Changing a minibinder against a Brevibacillus MarR family regulator

The surface that the binder covered on its target, a MarR family transcriptional regulator from Brevibacillus, was mostly helical. It joined the first helix of the sequence shown to the helices near its end, with methionines, leucines and isoleucines bordered by charged side chains, and it extended to a short polar loop. The 65-residue minibinder lay across it with two helices and the loop between them.

Target sequence: MGYYIGNMYRKMVQHISVQLRPFDITTEQFAALFQLYKSDGINQKELAKRTSKDQPTTTRILDALSRKGLIEKKMCQSDRRAFLISITTKGRKVMEEAIPVENKALEQVFEGLDSEQIEWLKQIMLHCSANIQRHTQE

Starting binder sequence: SSEDDEMMIDVLGGLLFMLEFLFKQMEKHPERFSPEDQRLLREYYEYLQEERRRAEERRRRHRAQ

A model of the two together, with the target as the first chain:
Amino acid sequence: MGYYIGNMYRKMVQHISVQLRPFDITTEQFAALFQLYKSDGINQKELAKRTSKDQPTTTRILDALSRKGLIEKKMCQSDRRAFLISITTKGRKVMEEAIPVENKALEQVFEGLDSEQIEWLKQIMLHCSANIQRHTQE
Amino acid sequence: SSEDDEMMIDVLGGLLFMLEFLFKQMEKHPERFSPEDQRLLREYYEYLQEERRRAEERRRRHRAQ
Repeated sequence: MGYYIGNMYRKMVQHISVQLRPFDITTEQFAALFQLYKSDGINQKELAKRTSKDQPTTTRILDALSRKGLIEKKMCQSDRRAFLISITTKGRKVMEEAIPVENKALEQVFEGLDSEQIEWLKQIMLHCSANIQRHTQE
Repeated sequence: SSEDDEMMIDVLGGLLFMLEFLFKQMEKHPERFSPEDQRLLREYYEYLQEERRRAEERRRRHRAQ
């Protein structure tokens, strides 16, 4: 099971990456921008958590986005070792065009599933969530 | 092992993409998702994100050794 899910993930990332090439951003950069598009001015620690990345990786992603003029960093007034991260006007314009493209790429991966199959996917995810909560909250 | 962490990162990535698809379905068809369903799916998403972040951190530490 794990091999097939992991292989599917890598193929999905490759498919989405190809679709994002016109915007000159990676899937990791898109994920970071999407969080900032939804919630401007969050700190780097919170951004790393939301994108499932560690701090050094997040720093590299943010440095690349800053060089492209898509984000800006500001020293946090309450913690001078932390940065508040904001999306720029240029970054918002990129995301306005890139979000529909990423959405379509994701829909293409799940294309052909009918409502009954989508309900089964939902029930499987709910079942796994309940089992994990039971075993990890003890 | 580093190989176990790499597989875990990819597996968790796949599960997170499936949940993202379900969240888009929830936006389109909210009547198919009870408030409890929505809460549980969001909790599962947050759990998987944290597990993936930890696996990424372990892989980075392993490569640095």

All structures and effects on binding described here were computed, and none has been tested by experiment. Each variant was made from the best design so far and compared with it. Changes always refer to binder residues.

Variant 1. L40F enlarged a side chain in the binder's second helix, where Leu40 rested against the target's Leu126. Against this target, the variant was predicted to be a far worse binder than the starting design. The model could no longer place the binder reliably, so no new contacts could be read. A rigid ring may have been too bulky for a spot that leucine already filled. Leu40 stayed.

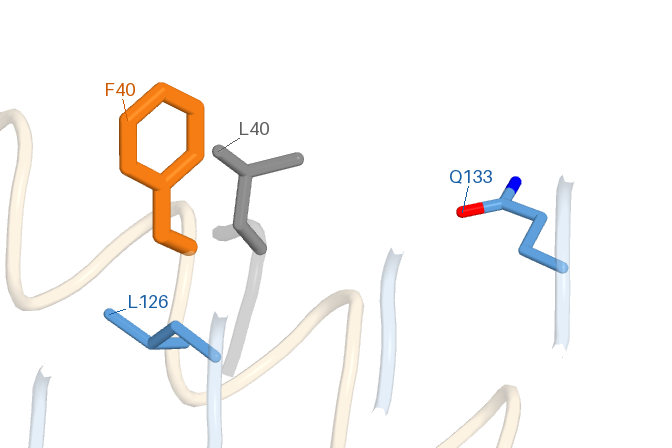
L40F near the target's Leu126 and Gln133, with the old side chain in gray, the new one in orange and target residues in blue. The close-ups each come from a single predicted structure, whose polar contacts are dashed; the text follows the consensus of the predictions, so the two can differ.

Variant 2. F21V shortened a residue of the first helix whose ring lay among the target's Phe110, Ile118 and Leu121. With F21V in place, predicted binding stayed about level. Valine reached only Phe110, while the binder's Met18 picked up Leu121, which may have offset part of the loss. The full ring appeared dispensable, but removing it brought no advantage, and Phe21 was kept.

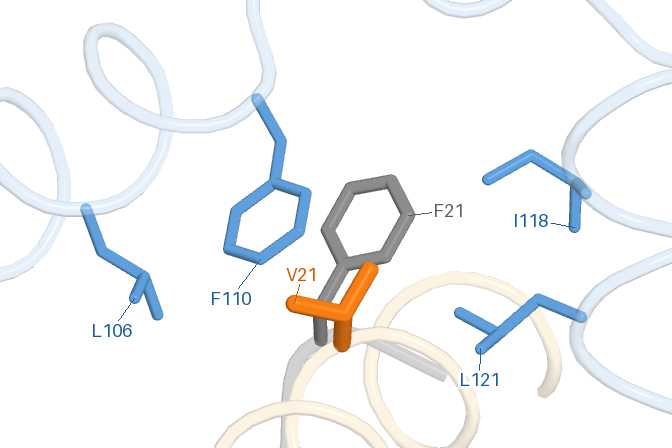
F21V with the target's Leu106, Phe110, Ile118 and Leu121.

Variant 3. R32W put a large aromatic group in the binder's loop, where Arg32 made a hydrogen bond through its backbone to the target's Lys122. The change left predicted affinity essentially as it was. Tryptophan kept that bond, as a backbone interaction would allow, and added contact with the target's Ser115 and Ile118. Covering more surface at this edge apparently earned little, and the change was not carried forward.

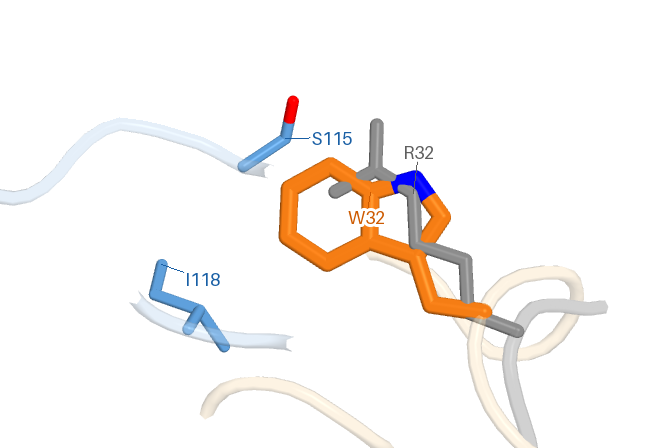
R32W beside the target's Ser115 and Ile118.

Variant 4. G13R/L22N altered two positions in the first helix. Gly13 only grazed the target's Tyr9, whereas Leu22 nestled against its Leu121, Lys122 and Met125. The variant was expected to bind much less well than the best design so far. No dependable arrangement of the complex emerged. Asparagine may have put a polar amide in a greasy patch without hydrogen-bond partners, or arginine may have crowded Tyr9. The two effects could not be separated, and both changes were dropped.

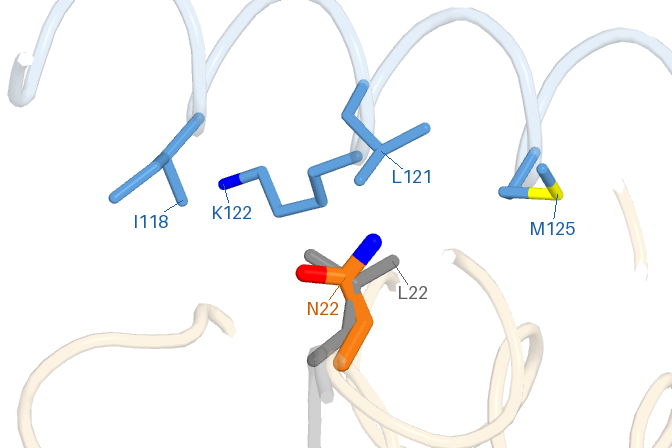
L22N, laid onto the earlier design's pose, with the target's Ile118, Leu121, Lys122 and Met125.

Variant 5. R32D/F33Q changed neighboring loop residues that both met the target's Lys122, Arg32 by its backbone hydrogen bond and Phe33 by packing. With the pair in place, modeled binding fell sharply. The binder's position became uncertain. Since position 32 had accepted tryptophan, loss of the Phe33 ring was a plausible cause, although aspartate's negative charge could also have unsettled the loop. Neither change was kept.

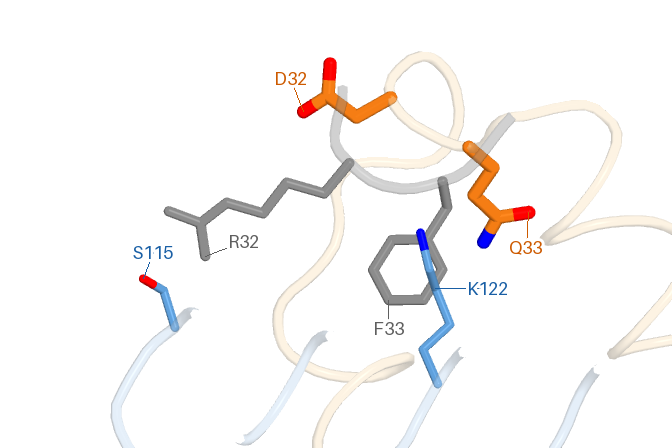
R32D/F33Q, laid onto the earlier design's pose, with the target's Ser115 and Lys122.

Variant 6. M18Y replaced a first-helix methionine that reached in among the target's Met8, Phe110 and Met125. This single change greatly weakened predicted affinity. The calculation did not settle on a trustworthy complex. Methionine is nonpolar and can bend to fit an irregular hollow, so the likely trouble was tyrosine's stiff ring and polar hydroxyl in a confined, oily space. Met18 remained.

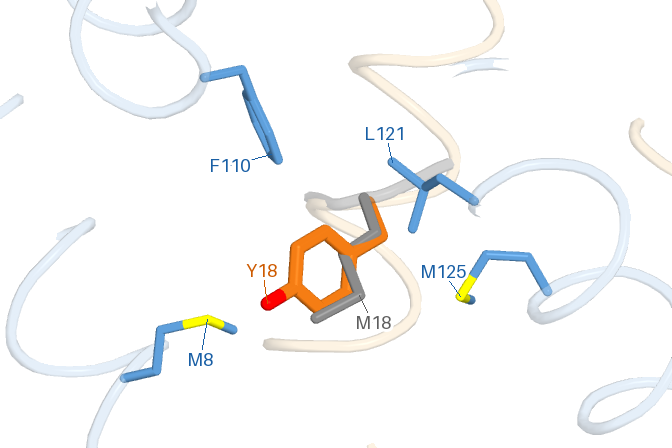
M18Y among the target's Met8, Phe110, Leu121 and Met125.

Variant 7. L22F/Y47T enlarged Leu22, which lay against the target's Leu121, Lys122 and Met125, and shortened Tyr47, which touched its Ile132 from the second helix. The result was predicted to be a far poorer binder than the best design so far. Phe22 kept the leucine's partners, while Thr47 left Ile132 and hydrogen-bonded to the target's Gln133. Elsewhere, the binder's Phe21 traded Leu121 for Leu106, its Gln25 lost Ile118 and its Leu40 lost Leu126. These shifts suggested a poorer overall fit, though either change could have caused it. Both were discarded.

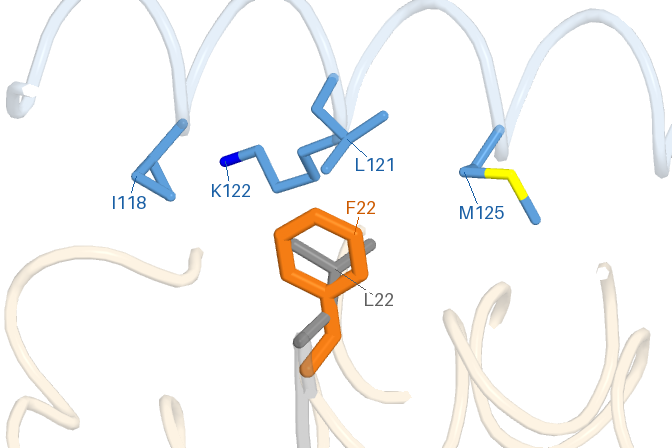
L22F with the target's Ile118, Leu121, Lys122 and Met125.

Variant 8. M18R brought a positive charge to the position where Met18 met the target's Met8, Phe110 and Met125. With arginine there, computed binding dropped steeply. The model offered no reliable placement for the binder. Arginine is flexible, but burying its charge among hydrophobic residues is costly. Together with M18Y, this suggested a site that wanted a nonpolar side chain of about methionine's size, and Met18 was retained.

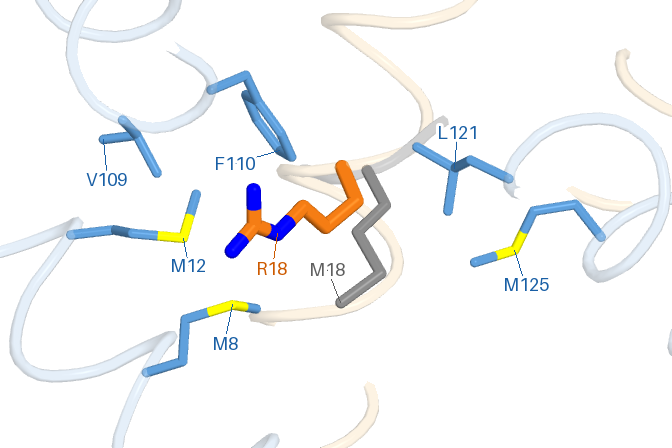
M18R, laid onto the earlier design's pose, with the target's Met8, Met12, Val109, Phe110, Leu121 and Met125.

Variant 9. G13A/K28L added a methyl group at Gly13, just within reach of the target's Tyr9, and replaced Lys28, which formed a salt bridge with its Glu107. The pair made no appreciable difference to predicted affinity. Ala13 settled against Tyr9, and Leu28 found no lasting partner. The binder's Leu15 and Met18 also gained contact with the target's Ile5, while its Phe17 exchanged Ile16 for Met8. Either the salt bridge mattered little or the new packing made up for it. The starting design still stood.

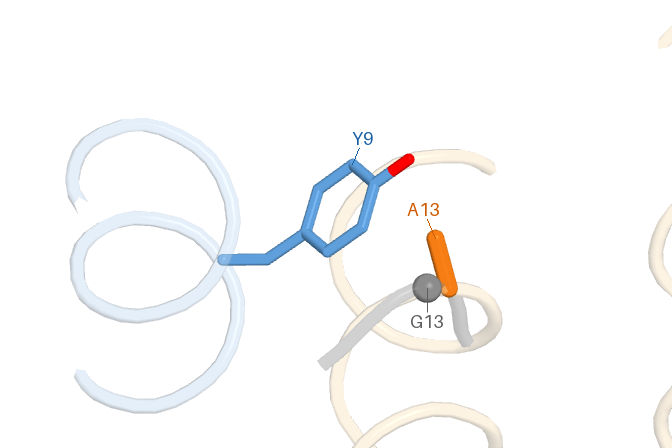
G13A next to the target's Tyr9.

Variant 10. F21L/E56R replaced Phe21, which contacted the target's Phe110, Ile118 and Leu121, and reversed the charge of Glu56, the second-helix salt-bridge partner of its Lys53. This variant was modeled as a worse binder than the best design so far. Leu21 lay against Leu106, Val109 and Phe110. Arg56 hydrogen-bonded to the backbone of the target's Ser52 but brought positive charge close to Lys53. Because position 21 had tolerated valine, repulsion in place of attraction seemed the likelier cause, though it was not isolated. The pair was set aside.

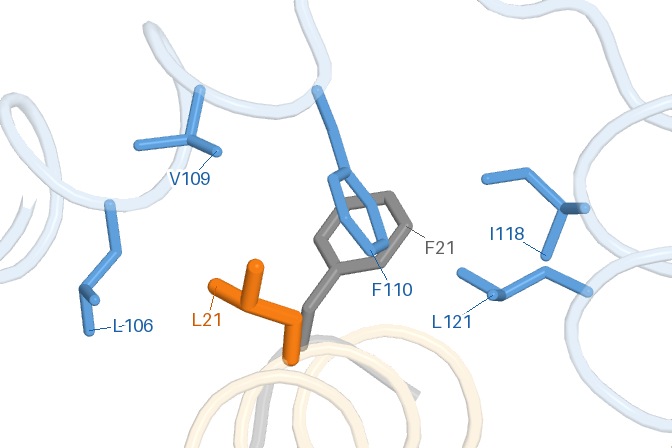
F21L with the target's Leu106, Val109, Phe110, Ile118 and Leu121.

Variant 11. M18Y/Y44G combined tyrosine at position 18, where methionine touched the target's Met8, Phe110 and Met125, with removal of the second-helix Tyr44 side chain, which spanned its Met125, Cys128, Ser129 and Ile132. With both in place, predicted binding fell a long way. The complex could not be modeled with any certainty. Glycine offers no side-chain packing and tends to destabilize helices, but M18Y alone had been enough for such a fall, so little could be inferred about position 44. Neither change went forward.

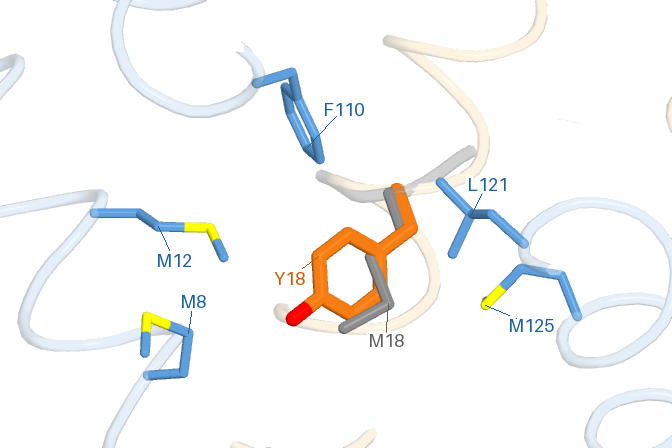
M18Y surrounded by the target's Met8, Met12, Phe110, Leu121 and Met125.

Variant 12. Y44V on its own substituted a short, branched side chain for the ring lying over the target's Met125, Cys128, Ser129 and Ile132. It weakened predicted affinity. Valine touched only Ser129, and the binder's Leu22 also lost its contact with Met125. This stretch of target helix probably needed a broad side chain to cover it, so Tyr44 stayed.

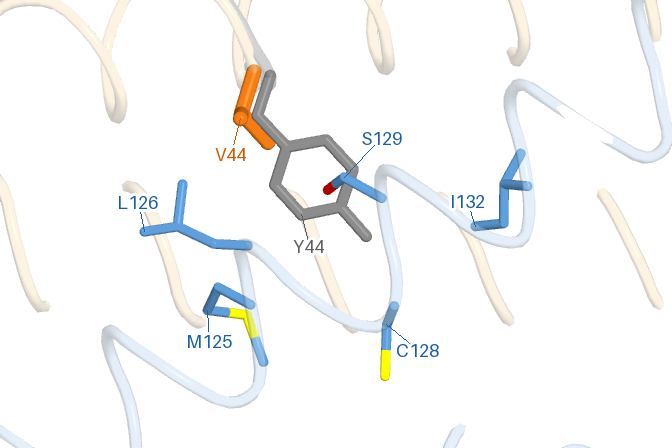
Y44V facing the target's Met125, Leu126, Cys128, Ser129 and Ile132.

Variant 13. M7Q made a polar substitution early in the first helix, where Met7 had no consistent contact with the target. The variant was predicted to be a better binder than the best design so far. Gln7 merely brushed the target's Gly2 and Tyr3. The binder's Met18 gained Leu121, but it had also done so in variants that brought no improvement, so the contacts did not explain the result. Glutamine may simply have suited a water-exposed rim better. The M7Q design became the best so far.

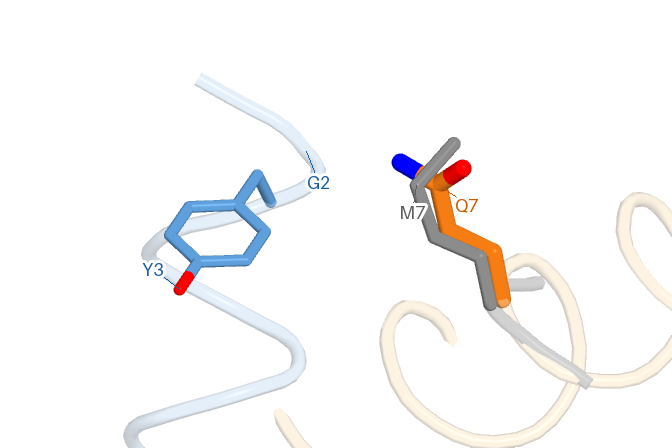
M7Q near the target's Gly2 and Tyr3.

Variant 14. R32K/R60Q changed Arg32, with its backbone bond to the target's Lys122, and Arg60, which sat late in the second helix, formed a salt bridge with the target's Asp54 and touched its Pro56. With these changes added to M7Q, modeled binding held roughly steady. Lys32 preserved the backbone bond, while Gln60 gave up the salt bridge and only skimmed the target. That outlying charge pair probably contributed little, as is common where water competes for charges. The changes were not adopted.

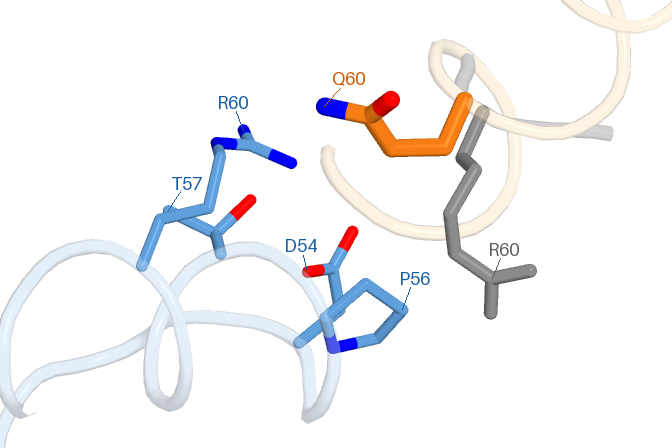
R60Q with the target's Asp54, Pro56, Thr57 and Arg60.

Variant 15. L15V/E56A trimmed Leu15, which contacted the target's Ile5 and Met125 from the first helix, and Glu56, which paired with its Lys53. Together they lowered predicted affinity. Both smaller side chains were left nearly out of reach of the target, and the binder's Tyr44 shifted from Met125 and Ile132 toward Leu126, Ala130 and Gln133. Lost hydrophobic packing or the lost salt bridge could have been responsible. Both variants lacking Glu56 had fared worse, though each carried a second change. Leu15 and Glu56 were kept.

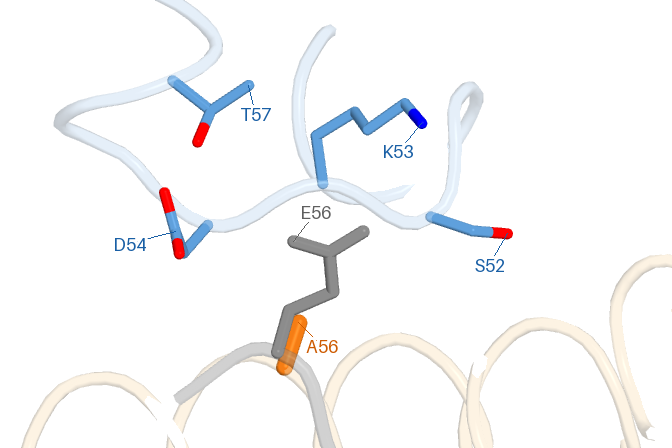
E56A with the target's Ser52, Lys53, Asp54 and Thr57.

Variant 16. F17M/Y44F replaced Phe17, a first-helix residue resting on the target's Met12 and Ile16, and removed the hydroxyl from Tyr44, which now touched its Met125, Ser129 and Ile132. The variant was computed to bind better than the best design so far. Met17 lay against Tyr9 and Met12, Phe44 kept the tyrosine's partners, and the binder's Val11 gained the target's Ile5. A flexible methionine may have fitted the target's first helix more closely, while phenylalanine preserved the coverage that valine had lacked. The credit could not be divided, and both changes were carried forward with M7Q.

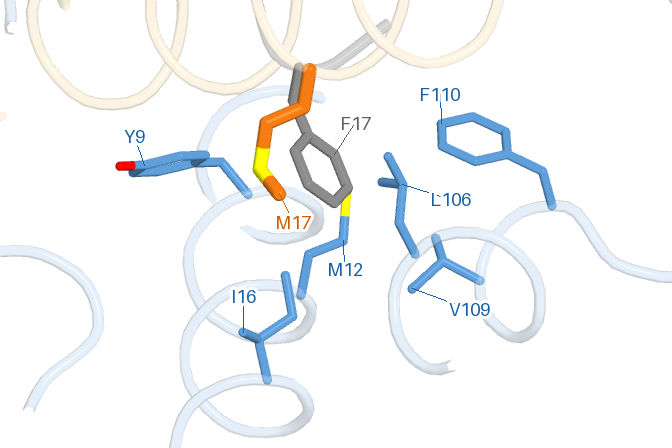
F17M with the target's Tyr9, Met12, Ile16, Leu106, Val109 and Phe110.

Variant 17. K24R/D37E lengthened two side chains without altering their charges. Lys24, in the first helix, hydrogen-bonded to the target's Asn103 and touched Leu106; Asp37, in the second, formed a salt bridge with its Lys122 and touched Leu126. With both in place, expected binding stayed about the same. The old interactions survived, Arg24 added a salt bridge to the target's Glu102, and Glu37 hydrogen-bonded to its Gln123 while nearing the like-charged Glu119. Extra polar contacts on this rim seemed to bring no net benefit, and the pair was not kept.

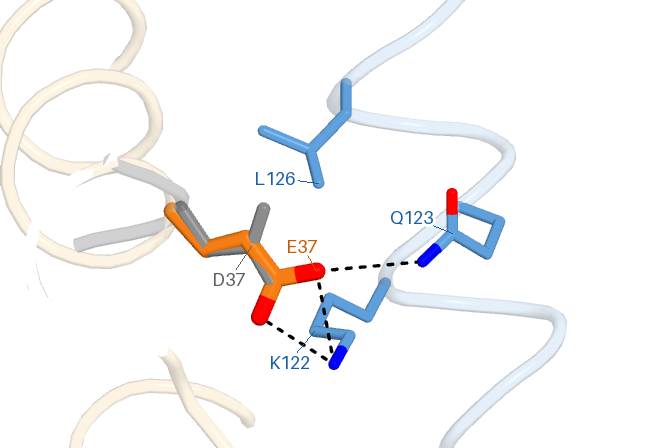
D37E with the target's Lys122, Gln123 and Leu126.

Variant 18. V11N/L41A changed Val11, which touched the target's Gly2 and Ile5 from the first helix, and Leu41, which leaned on its Leu126 from the second. The combination severely weakened predicted affinity. Asn11 hydrogen-bonded to the backbone of the target's Gly6 but lost Ile5, and Ala41 scarcely reached Leu126. The binder's Leu40 lost Leu126 too, and its Arg32 no longer bonded to Lys122. New hydrogen bonding apparently could not replace the hydrophobic packing, though neither change could be blamed alone. Both were dropped.

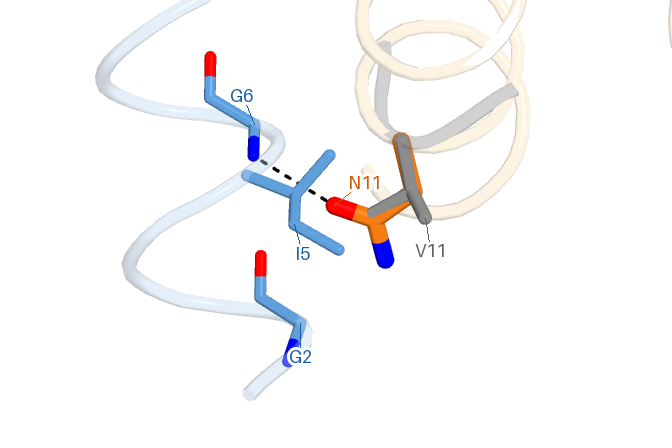
V11N with the target's Gly2, Ile5 and Gly6.

Variant 19. D37E by itself extended the aspartate that paired with the target's Lys122 and contacted its Leu126. This variant was predicted to be about as good a binder as the best design so far. Glutamate again kept the salt bridge, reached Gln123 and approached Glu119, so the added attraction and repulsion may have canceled. Either acid seemed to serve, and Asp37 was left in place.

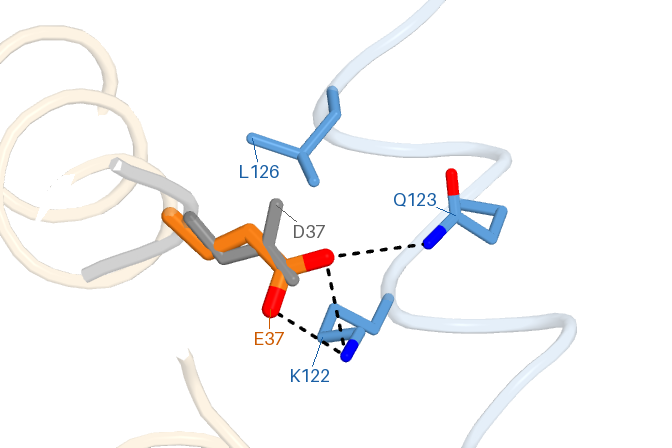
D37E alongside the target's Lys122, Gln123 and Leu126.

The best design overall was M7Q/F17M/Y44F. It was predicted to bind far better than the starting design, and its interface was modeled with confidence.

Final binder sequence: SSEDDEQMIDVLGGLLMMLEFLFKQMEKHPERFSPEDQRLLREFYEYLQEERRRAEERRRRHRAQ

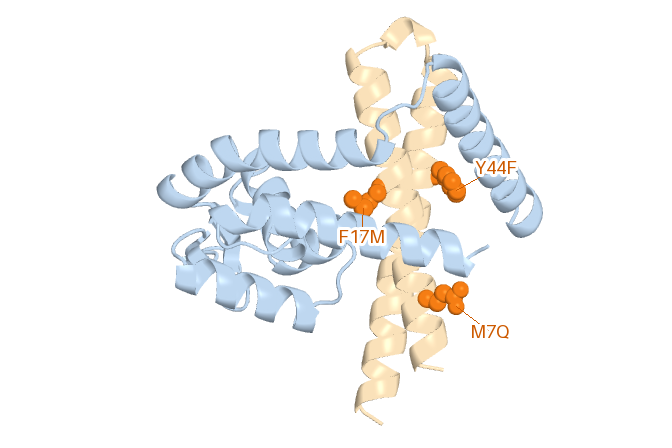
The final complex, with the target in pale blue, the binder in pale orange and the side chains that differ from the start as orange spheres.

For this target, the predictions favored closely fitted nonpolar side chains at the center of the interface. The clearest preferences were methionine at binder position 18, among the target's Met8, Phe110 and Met125; leucine at 40, against Leu126; and an aromatic ring at 44, across Met125, Ser129 and Ile132. Paired changes gave less direct support for keeping the binder's Val11, Leu15, Leu22, Phe33, Leu41 and Tyr47, and for Glu56 opposite the target's Lys53. Glutamine was preferred to methionine at peripheral position 7, and Met17 with Phe44 was favored as a pair. Binder positions 21, 24, 32, 37 and 60 tolerated some substitutions without a predicted gain. The results argued against extra bulk or charge in the hydrophobic center, against shortening or making polar the side chains that covered it, and, more tentatively, against positive charge at position 56.